Scientist: Which surface does this 63-residue minibinder cover on its target, a YchJ-like middle NTF2-like domain-containing protein from Alteromonadaceae?

The target sequence is MNCYCCSNKPYSECCEPKHKALVVSESAEALMRSRYSAYCTGDWRYILNTYAKAQRETLTEDALRESAAGTKWLYLAIVTQSNSSSPQPGLQAQVEFKAFYALKHKLYLMHETSDFVVEDNEWRYTTGVMHPDTDIVKVGRNDACFCHSGKKFKQCCLKRI

The starting binder is MLDPFKAAIIAAFLARRDRRRARRKLRRQLRKYRRAGTEAGRAMYEELVEFAEWLRERFGFDR

Backbone model:
């Protein structure tokens, strides 16, 4: 199956090896994609383990599961990233993304730049800054779907809202 | 990044629905991190304060 992170690669060749701890993420973008996939599948342990240490210690799987109830992540687009470096001590990275999500039958765009640091030779997420165009999304039923499937919205992502 | 807590708060403000409940949840979470008295709690508090400021600037409300 195609990966949840919208990379157009099979899940088995994209995020699954990271979720199974067979490989570490090769870049901050790869970590971001793997965390997006984990939010889609409800792998809260992976979310915890990929936070930087300072953030991780105040979180629990149950709290994440509870907060995520009712949210569907529909599409991820990477806008830009500061670098594609493998993790080395002292490096930092930023990844800017747009994510479409549904909640209570409405469609939203989350636009964020996320910050990443290296801990224990692995990329870790720290914090993110929201962009001002984070908003409700209005898409006409006959418009091309925002997921770039080539289908009209009504025949594609609307079914998931 | 993809924080469902933030996603729900944002949705409440944008939909103009349940804003009072969302503000209470935000305040409760801020108090929880502030009272934790740990390095981890302080880090999460500071991040959540920045999110709260973004909301205030975007929607123009008092604390």
């Amino acid at each position: 199956m195609n990966c949840y992170c919208c990379s157009n690669k099979p899940y088995s060749e994209c995020c699954e090896p990271k979720h199974k701890a067979l490989v570490v993420s090769e870049s901050a973008e790869a970590l971001m994609r793997s965390r997006y996939s984990a939010y889609c599948t409800g792998d809260w342990r992976y979310i915890l383990n990929t936070y930087a240490k300072a953030q991780r210690e105040t979180l629990t799987e149950d709290a994440l599961r509870e907060s995520a109830a009712g949210t569907k992540w529909l599409y991820l687009a990477i806008v830009t990233q500061s670098n594609s470096s493998s993790p080395q001590p002292g490096l930092q990275a930023q990844v800017e993304f747009k994510a479409f999500y549904a909640l209570k039958h409405k469609l939203y765009l989350m636009h964020e730049t996320s910050d990443f640091v290296v801990e224990d030779n692995e990329w870790r997420y720290t914090t993110g800054v929201m962009h001002p165009d984070t908003d409700i999304v209005k898409v006409g039923r006959n418009d091309a779907c925002f997921c770039h499937s080539g289908k009209k919205f009504k025949q594609c992502c609307l079914k998931r809202i | 990044m993809l924080d469902p807590f933030k996603a729900a708060i944002i949705a409440a403000f944008l939909a103009r629905r349940d804003r009072r409940r969302a503000r209470r949840k935000l305040r409760r979470q801020l108090r929880k991190y502030r009272r934790a008295g740990t390095e981890a709690g302080r880090a999460m508090y500071e991040e959540l304060v920045e999110f709260a400021e973004w909301l205030r600037e975007r929607f123009g409300f008092d604390r």

Colleague: It covers a stretch of helices, strands and loops. The binder's N-terminus sits among the target's aromatic Y36, Y39, W73 and F97, and its first helix runs past target Y101 and Y108. Its second helix touches target T58, and its third reaches from target A54 to D135. Every structure and effect we discuss comes from a computational prediction, with no experiment to confirm it.

Scientist: What does L2P do in the binder's N-terminal loop?

Colleague: It is predicted to be helpful, and this mutant becomes the parent for further mutations. Proline keeps leucine's packing against target Y36, W73 and F97 but leaves Y39. The backbone of binder M1 trades hydrogen bonds with target Y39 and Y125 for one with S114, and binder K6 gains a salt bridge to target E112. The ring may stiffen the loop while still suiting its aromatic surroundings.

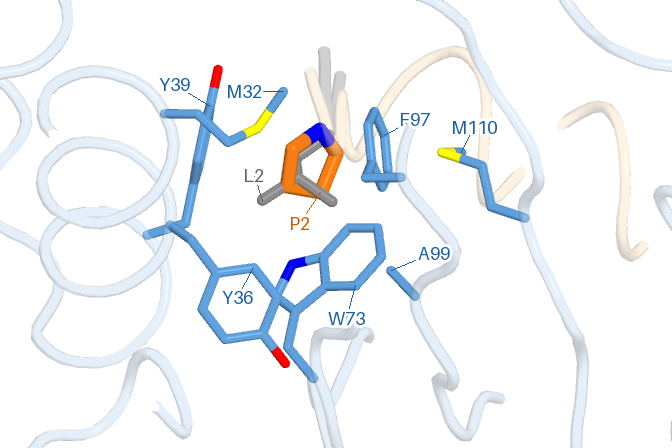
L2P, with the old side chain gray, the new one orange, and target residues including Y36, Y39, W73 and F97 blue. Each close-up shows one of several predicted models, with close polar atoms joined by dashes; some don't hold up in repeat predictions, and the text doesn't count them.

Scientist: And L14A, in the first helix?

Colleague: Predicted affinity increases, so this is the new parent. Alanine touches target Y108, D135 and I136, just as leucine does. Binder K6 moves from target E112 to M130, and binder P2 exchanges target F97 for Y39. Perhaps the smaller side chain lets the helix settle more comfortably.

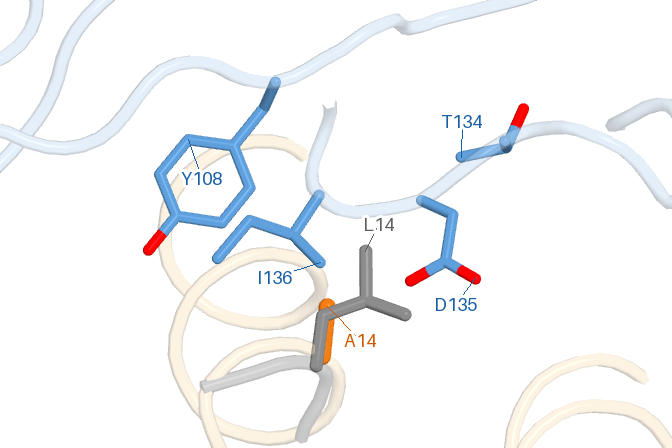
L14A beside target Y108, T134, D135 and I136.

Scientist: What about F5P, near the start of that helix?

Colleague: It is predicted to be very harmful. Phenylalanine only grazes target S67, whereas proline rests against it, and binder W54 loses target H131. Those small shifts hardly explain the drop, though a second proline directly after binder P4 might distort the helix.

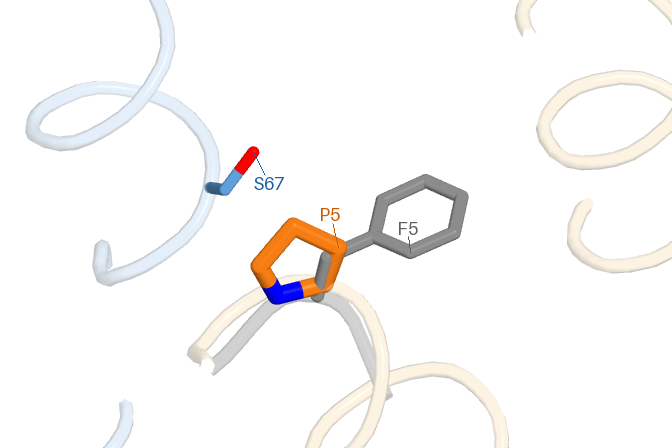
F5P next to target S67.

Scientist: How does A14M fare?

Colleague: This mutant is predicted to bind far more weakly. Methionine meets the same target residues as alanine, Y108, D135 and I136. Despite some gains elsewhere, binder F59 loses target D135 and binder K6 loses target M130. The longer side chain probably crowds this spot.

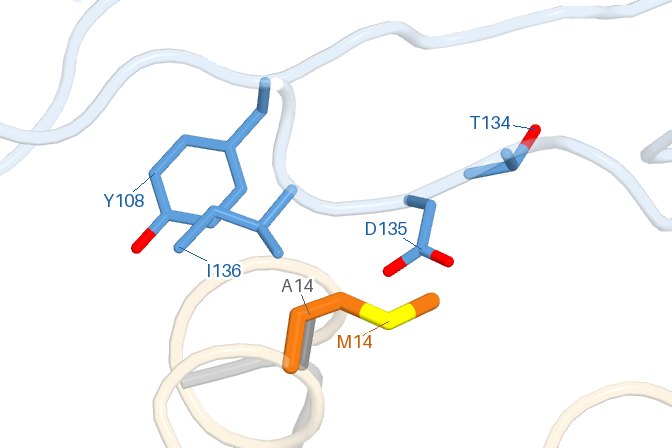
A14M with target Y108, D135 and I136.

Scientist: What happens with A11I/A40K, in the first and third helices?

Colleague: The predicted effect is strongly negative. In the parent, binder A11 lies against target Y108 and binder A40 against target A54. The mutant cannot be placed reliably on the target, so its contacts are unknown. Either larger side chain could be responsible.

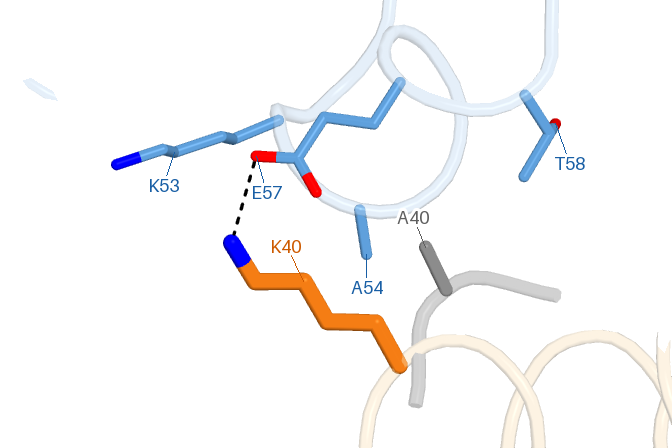
A40K near target K53, A54, E57 and T58.

Scientist: And A11L alone?

Colleague: Predicted affinity decreases sharply, again without a dependable bound arrangement. One mutation at position 11 is therefore enough for a large loss. I infer that the space by target Y108 takes alanine's methyl group much more readily than a branched leucine.

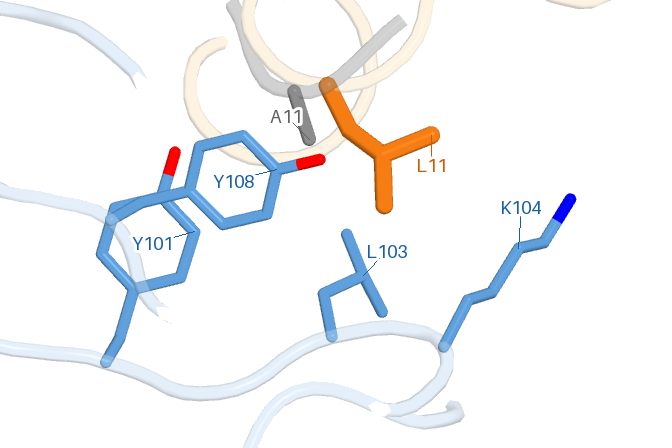
A11L among target Y101, L103, K104 and Y108.

Scientist: What does P4V/F5L do at the start of the first helix?

Colleague: It is predicted to diminish binding greatly. Valine keeps proline's contacts with target Y39 and A68 and adds S67 and W73, while leucine, like phenylalanine, only brushes S67. Binder M1, however, loses target M32 and R35 and its backbone hydrogen bond to E112. The N-terminus seems displaced, though this pair cannot tell us by which mutation.

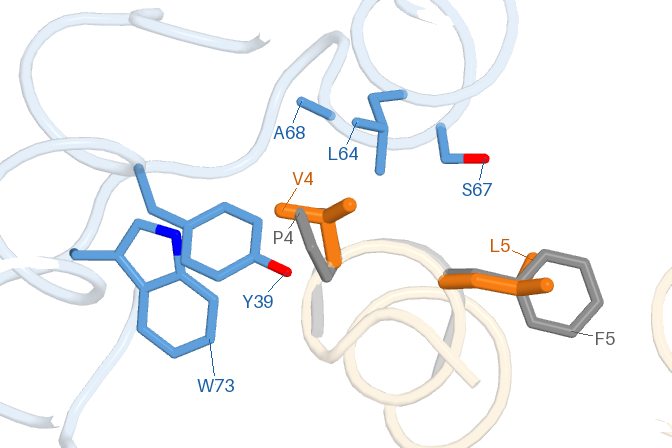
P4V/F5L with target Y39, S67, A68 and W73.

Scientist: How about A14L/R16G?

Colleague: The pair is predicted to be harmful. Binder position 16, in a loop, has no stable target contact either way. Leucine retains target Y108, D135 and I136, but binder K6 and F59 lose the same packing as with A14M. That fits a preference for alanine at 14, although glycine may also loosen the loop.

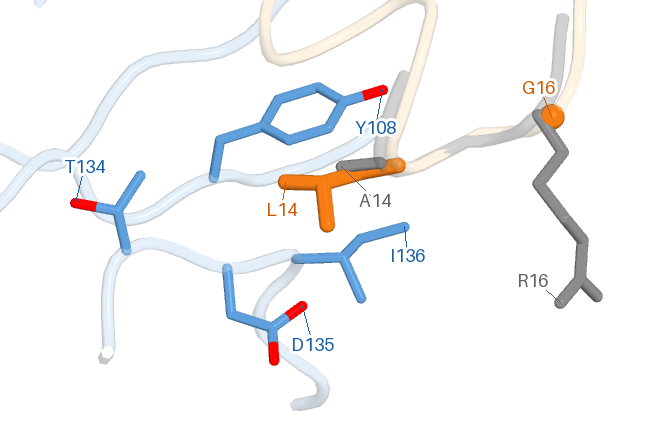
A14L/R16G, with target Y108, D135 and I136.

Scientist: And K32R/M44Q, in the second and third helices?

Colleague: Predicted affinity is about unchanged, and the parent stays. Arginine gives up lysine's faint touch on target T58. Glutamine keeps methionine's packing against target Q55 and T58 and adds a hydrogen bond to T58. That bond may merely replace one to water.

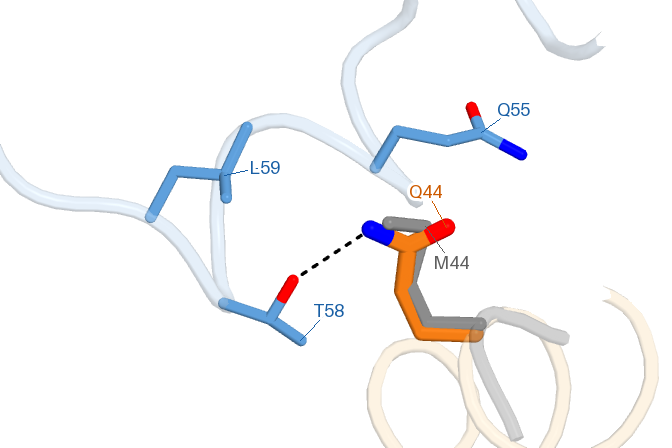
M44Q beside target Q55, T58 and L59.

Scientist: What does P2D do in the N-terminal loop?

Colleague: The mutant is predicted to bind much more weakly. Proline nestles against target Y36, Y39 and W73, whereas aspartate leaves them for L64. Binder M1 also loses target M32, R35 and its bond to E112. Burying a negative charge among aromatic rings is costly, which probably drives the loop away.

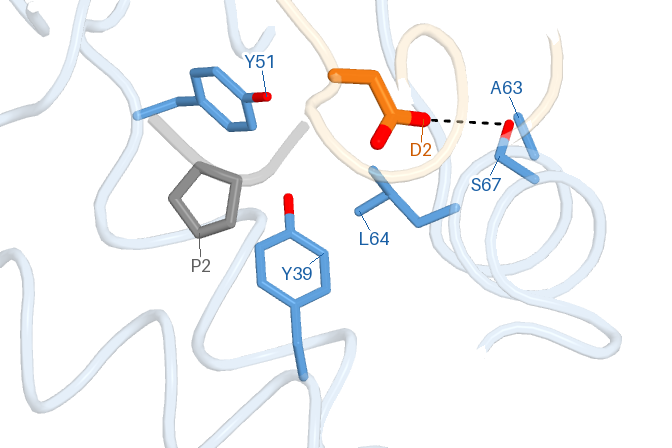
P2D near target Y39, L64 and S67, with the old binder overlaid on the new pose.

Scientist: What about F5V/F51Q?

Colleague: It is predicted to be very harmful, and no trustworthy placement emerges. In the parent, binder F5 skims target S67, while F51 in the third helix lies against target M130. Glutamine may spoil that hydrophobic pairing, or losing either ring may unsettle the binder's fold. The two effects cannot be separated.

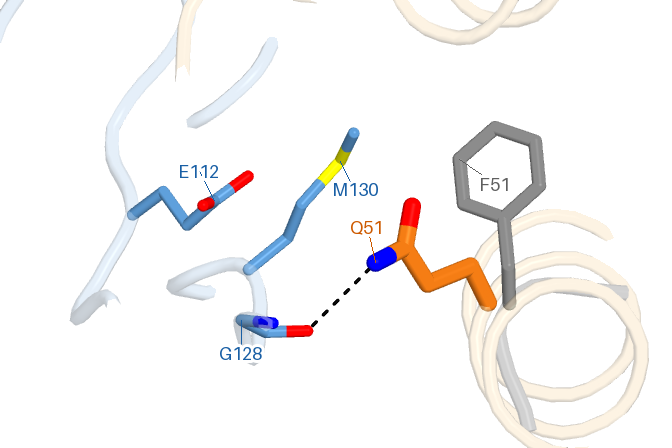
F51Q with target E112, G128 and M130.

Scientist: How does P4V fare by itself?

Colleague: The predicted effect is negative, though milder than with P4V/F5L, suggesting that F5L adds to that loss. Valine again holds target Y39 and A68 and gains S67 and W73. Proline's advantage may lie in shaping the start of the helix, which extra contacts cannot replace.

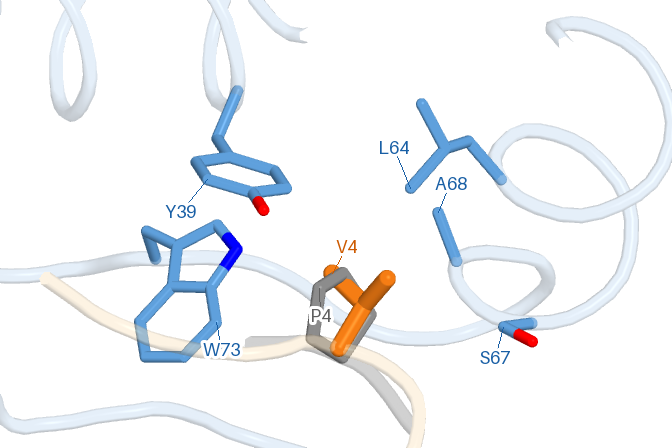
P4V among target Y39, S67, A68 and W73.

Scientist: And Y33L, in the second helix?

Colleague: Predicted affinity decreases. Leucine still touches target T58, but farther away binder K6 loses target M130 and binder A14 loses target D135. The local contact offers no explanation; the tyrosine ring might help position the binder's helices.

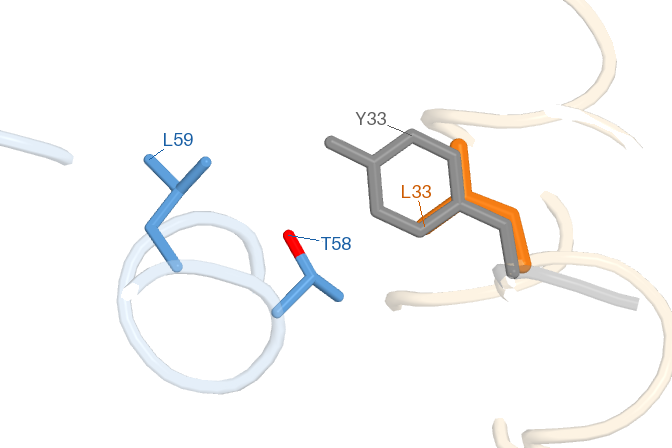
Y33L beside target T58 and L59.

Scientist: What does A11M do?

Colleague: It is predicted to diminish binding, although less than A11L. Methionine keeps alanine's contact with target Y108 and reaches L103 and K104 as well. Its flexible, unbranched chain may be easier to accommodate than leucine's, but a small residue still seems to fit best.

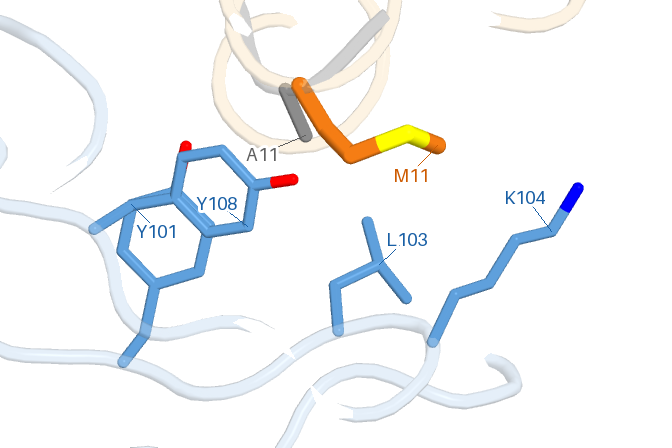
A11M with target Y101, L103, K104 and Y108.

Scientist: What about M1S/A43Q, at the N-terminus and in the third helix?

Colleague: This mutant is predicted to bind more tightly and becomes the parent. Serine preserves methionine's contacts with target M32, R35 and Y125 and its backbone hydrogen bonds to E112 and S114. It adds a hydrogen bond to target R35 and a backbone one to Y125. Binder P2 gains target F97 and a backbone bond to Y39. Glutamine lightly touches target A54 and Q55, where alanine has no steady contact. The richer bonding suggests that a small polar residue suits the terminus, but neither mutation is tested alone.

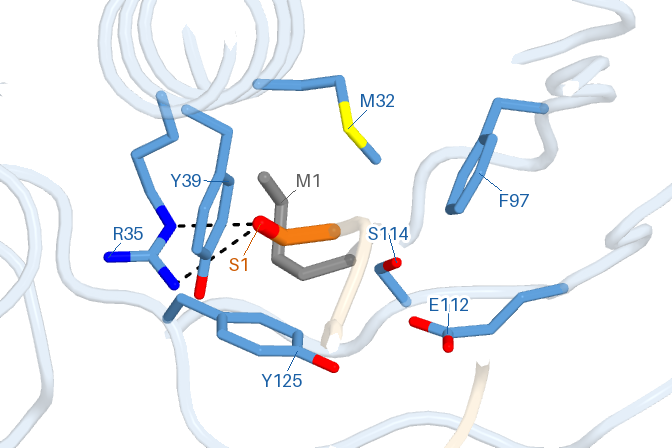
M1S among target M32, R35, E112, S114 and Y125.

Scientist: How does R58K fare, late in the third helix?

Colleague: It is predicted to be harmless, but brings no gain and is not kept. Lysine maintains arginine's salt bridge to target D135 and hydrogen bond to the P132 backbone, while its packing shifts from P132 to D135. Either positive side chain appears to serve.

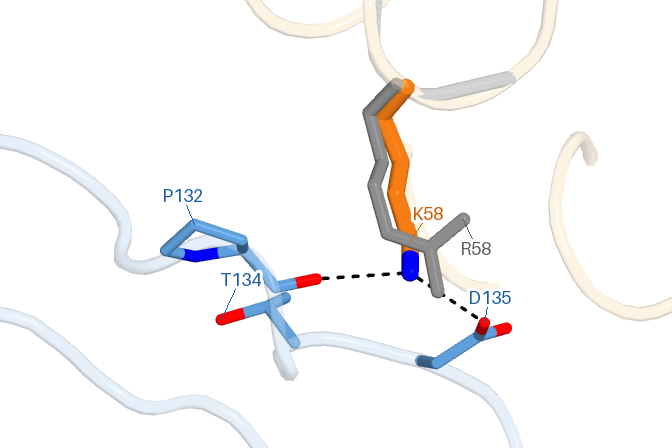
R58K beside target P132, T134 and D135.

Scientist: And R63V, at the C-terminus?

Colleague: The predicted effect is about neutral, so arginine stays. Neither side chain makes lasting contact with the target, which probably explains the indifference.

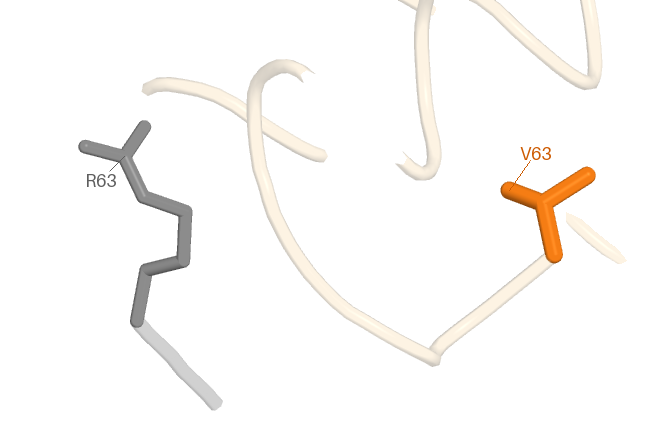
R63V, with the old binder overlaid on the new pose and no target residue near enough to draw.

Scientist: What does E47N do in the third helix?

Colleague: Predicted affinity hardly moves, and the parent is retained. Asparagine rests against target T127 as glutamate does, so that contact apparently needs no negative charge.

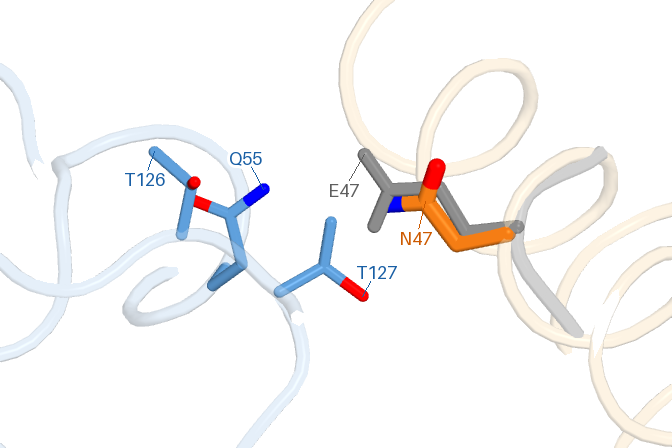
E47N near target Q55, T126 and T127.

Scientist: Which design comes out best overall?

Colleague: The one carrying M1S/L2P/L14A/A43Q, which is predicted to bind far more tightly than the start, with a confidently modelled interface.

Its sequence is SPDPFKAAIIAAFAARRDRRRARRKLRRQLRKYRRAGTEAGRQMYEELVEFAEWLRERFGFDR

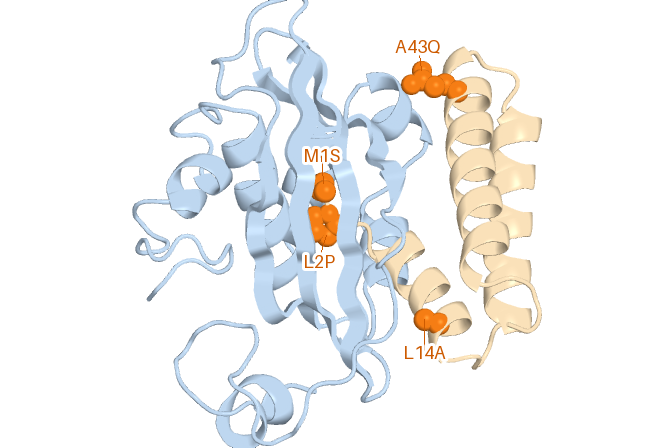
The whole final complex, with the target pale blue, the binder pale orange and the side chains that differ from the start as orange spheres.

Scientist: So what does this target want from a binder?

Colleague: The predictions favor an N-terminus hydrogen-bonded to target R35, E112, S114 and Y125, as binder S1 is in the design that also carries Q43. They favor proline at binder position 2, against the target's aromatic cluster, and at 4, where the helix begins. Along that helix, binder A7 meets target W73 and Y101, and alanine is preferred at 11 and 14, facing target Y108.

In the modelled complex, binder F51 and W54 cover target M130, binder Y33 and M44 meet target T58, and a positive residue at binder 58 pairs with target D135. Binder positions 32, 44, 47 and 63 tolerate the mutations tried. The predictions argue against aspartate at 2, bulk at 11 or 14, and leucine at 33. They also favor keeping F5, although it scarcely touches the target. Extra contacts alone do not ensure a gain in predicted affinity.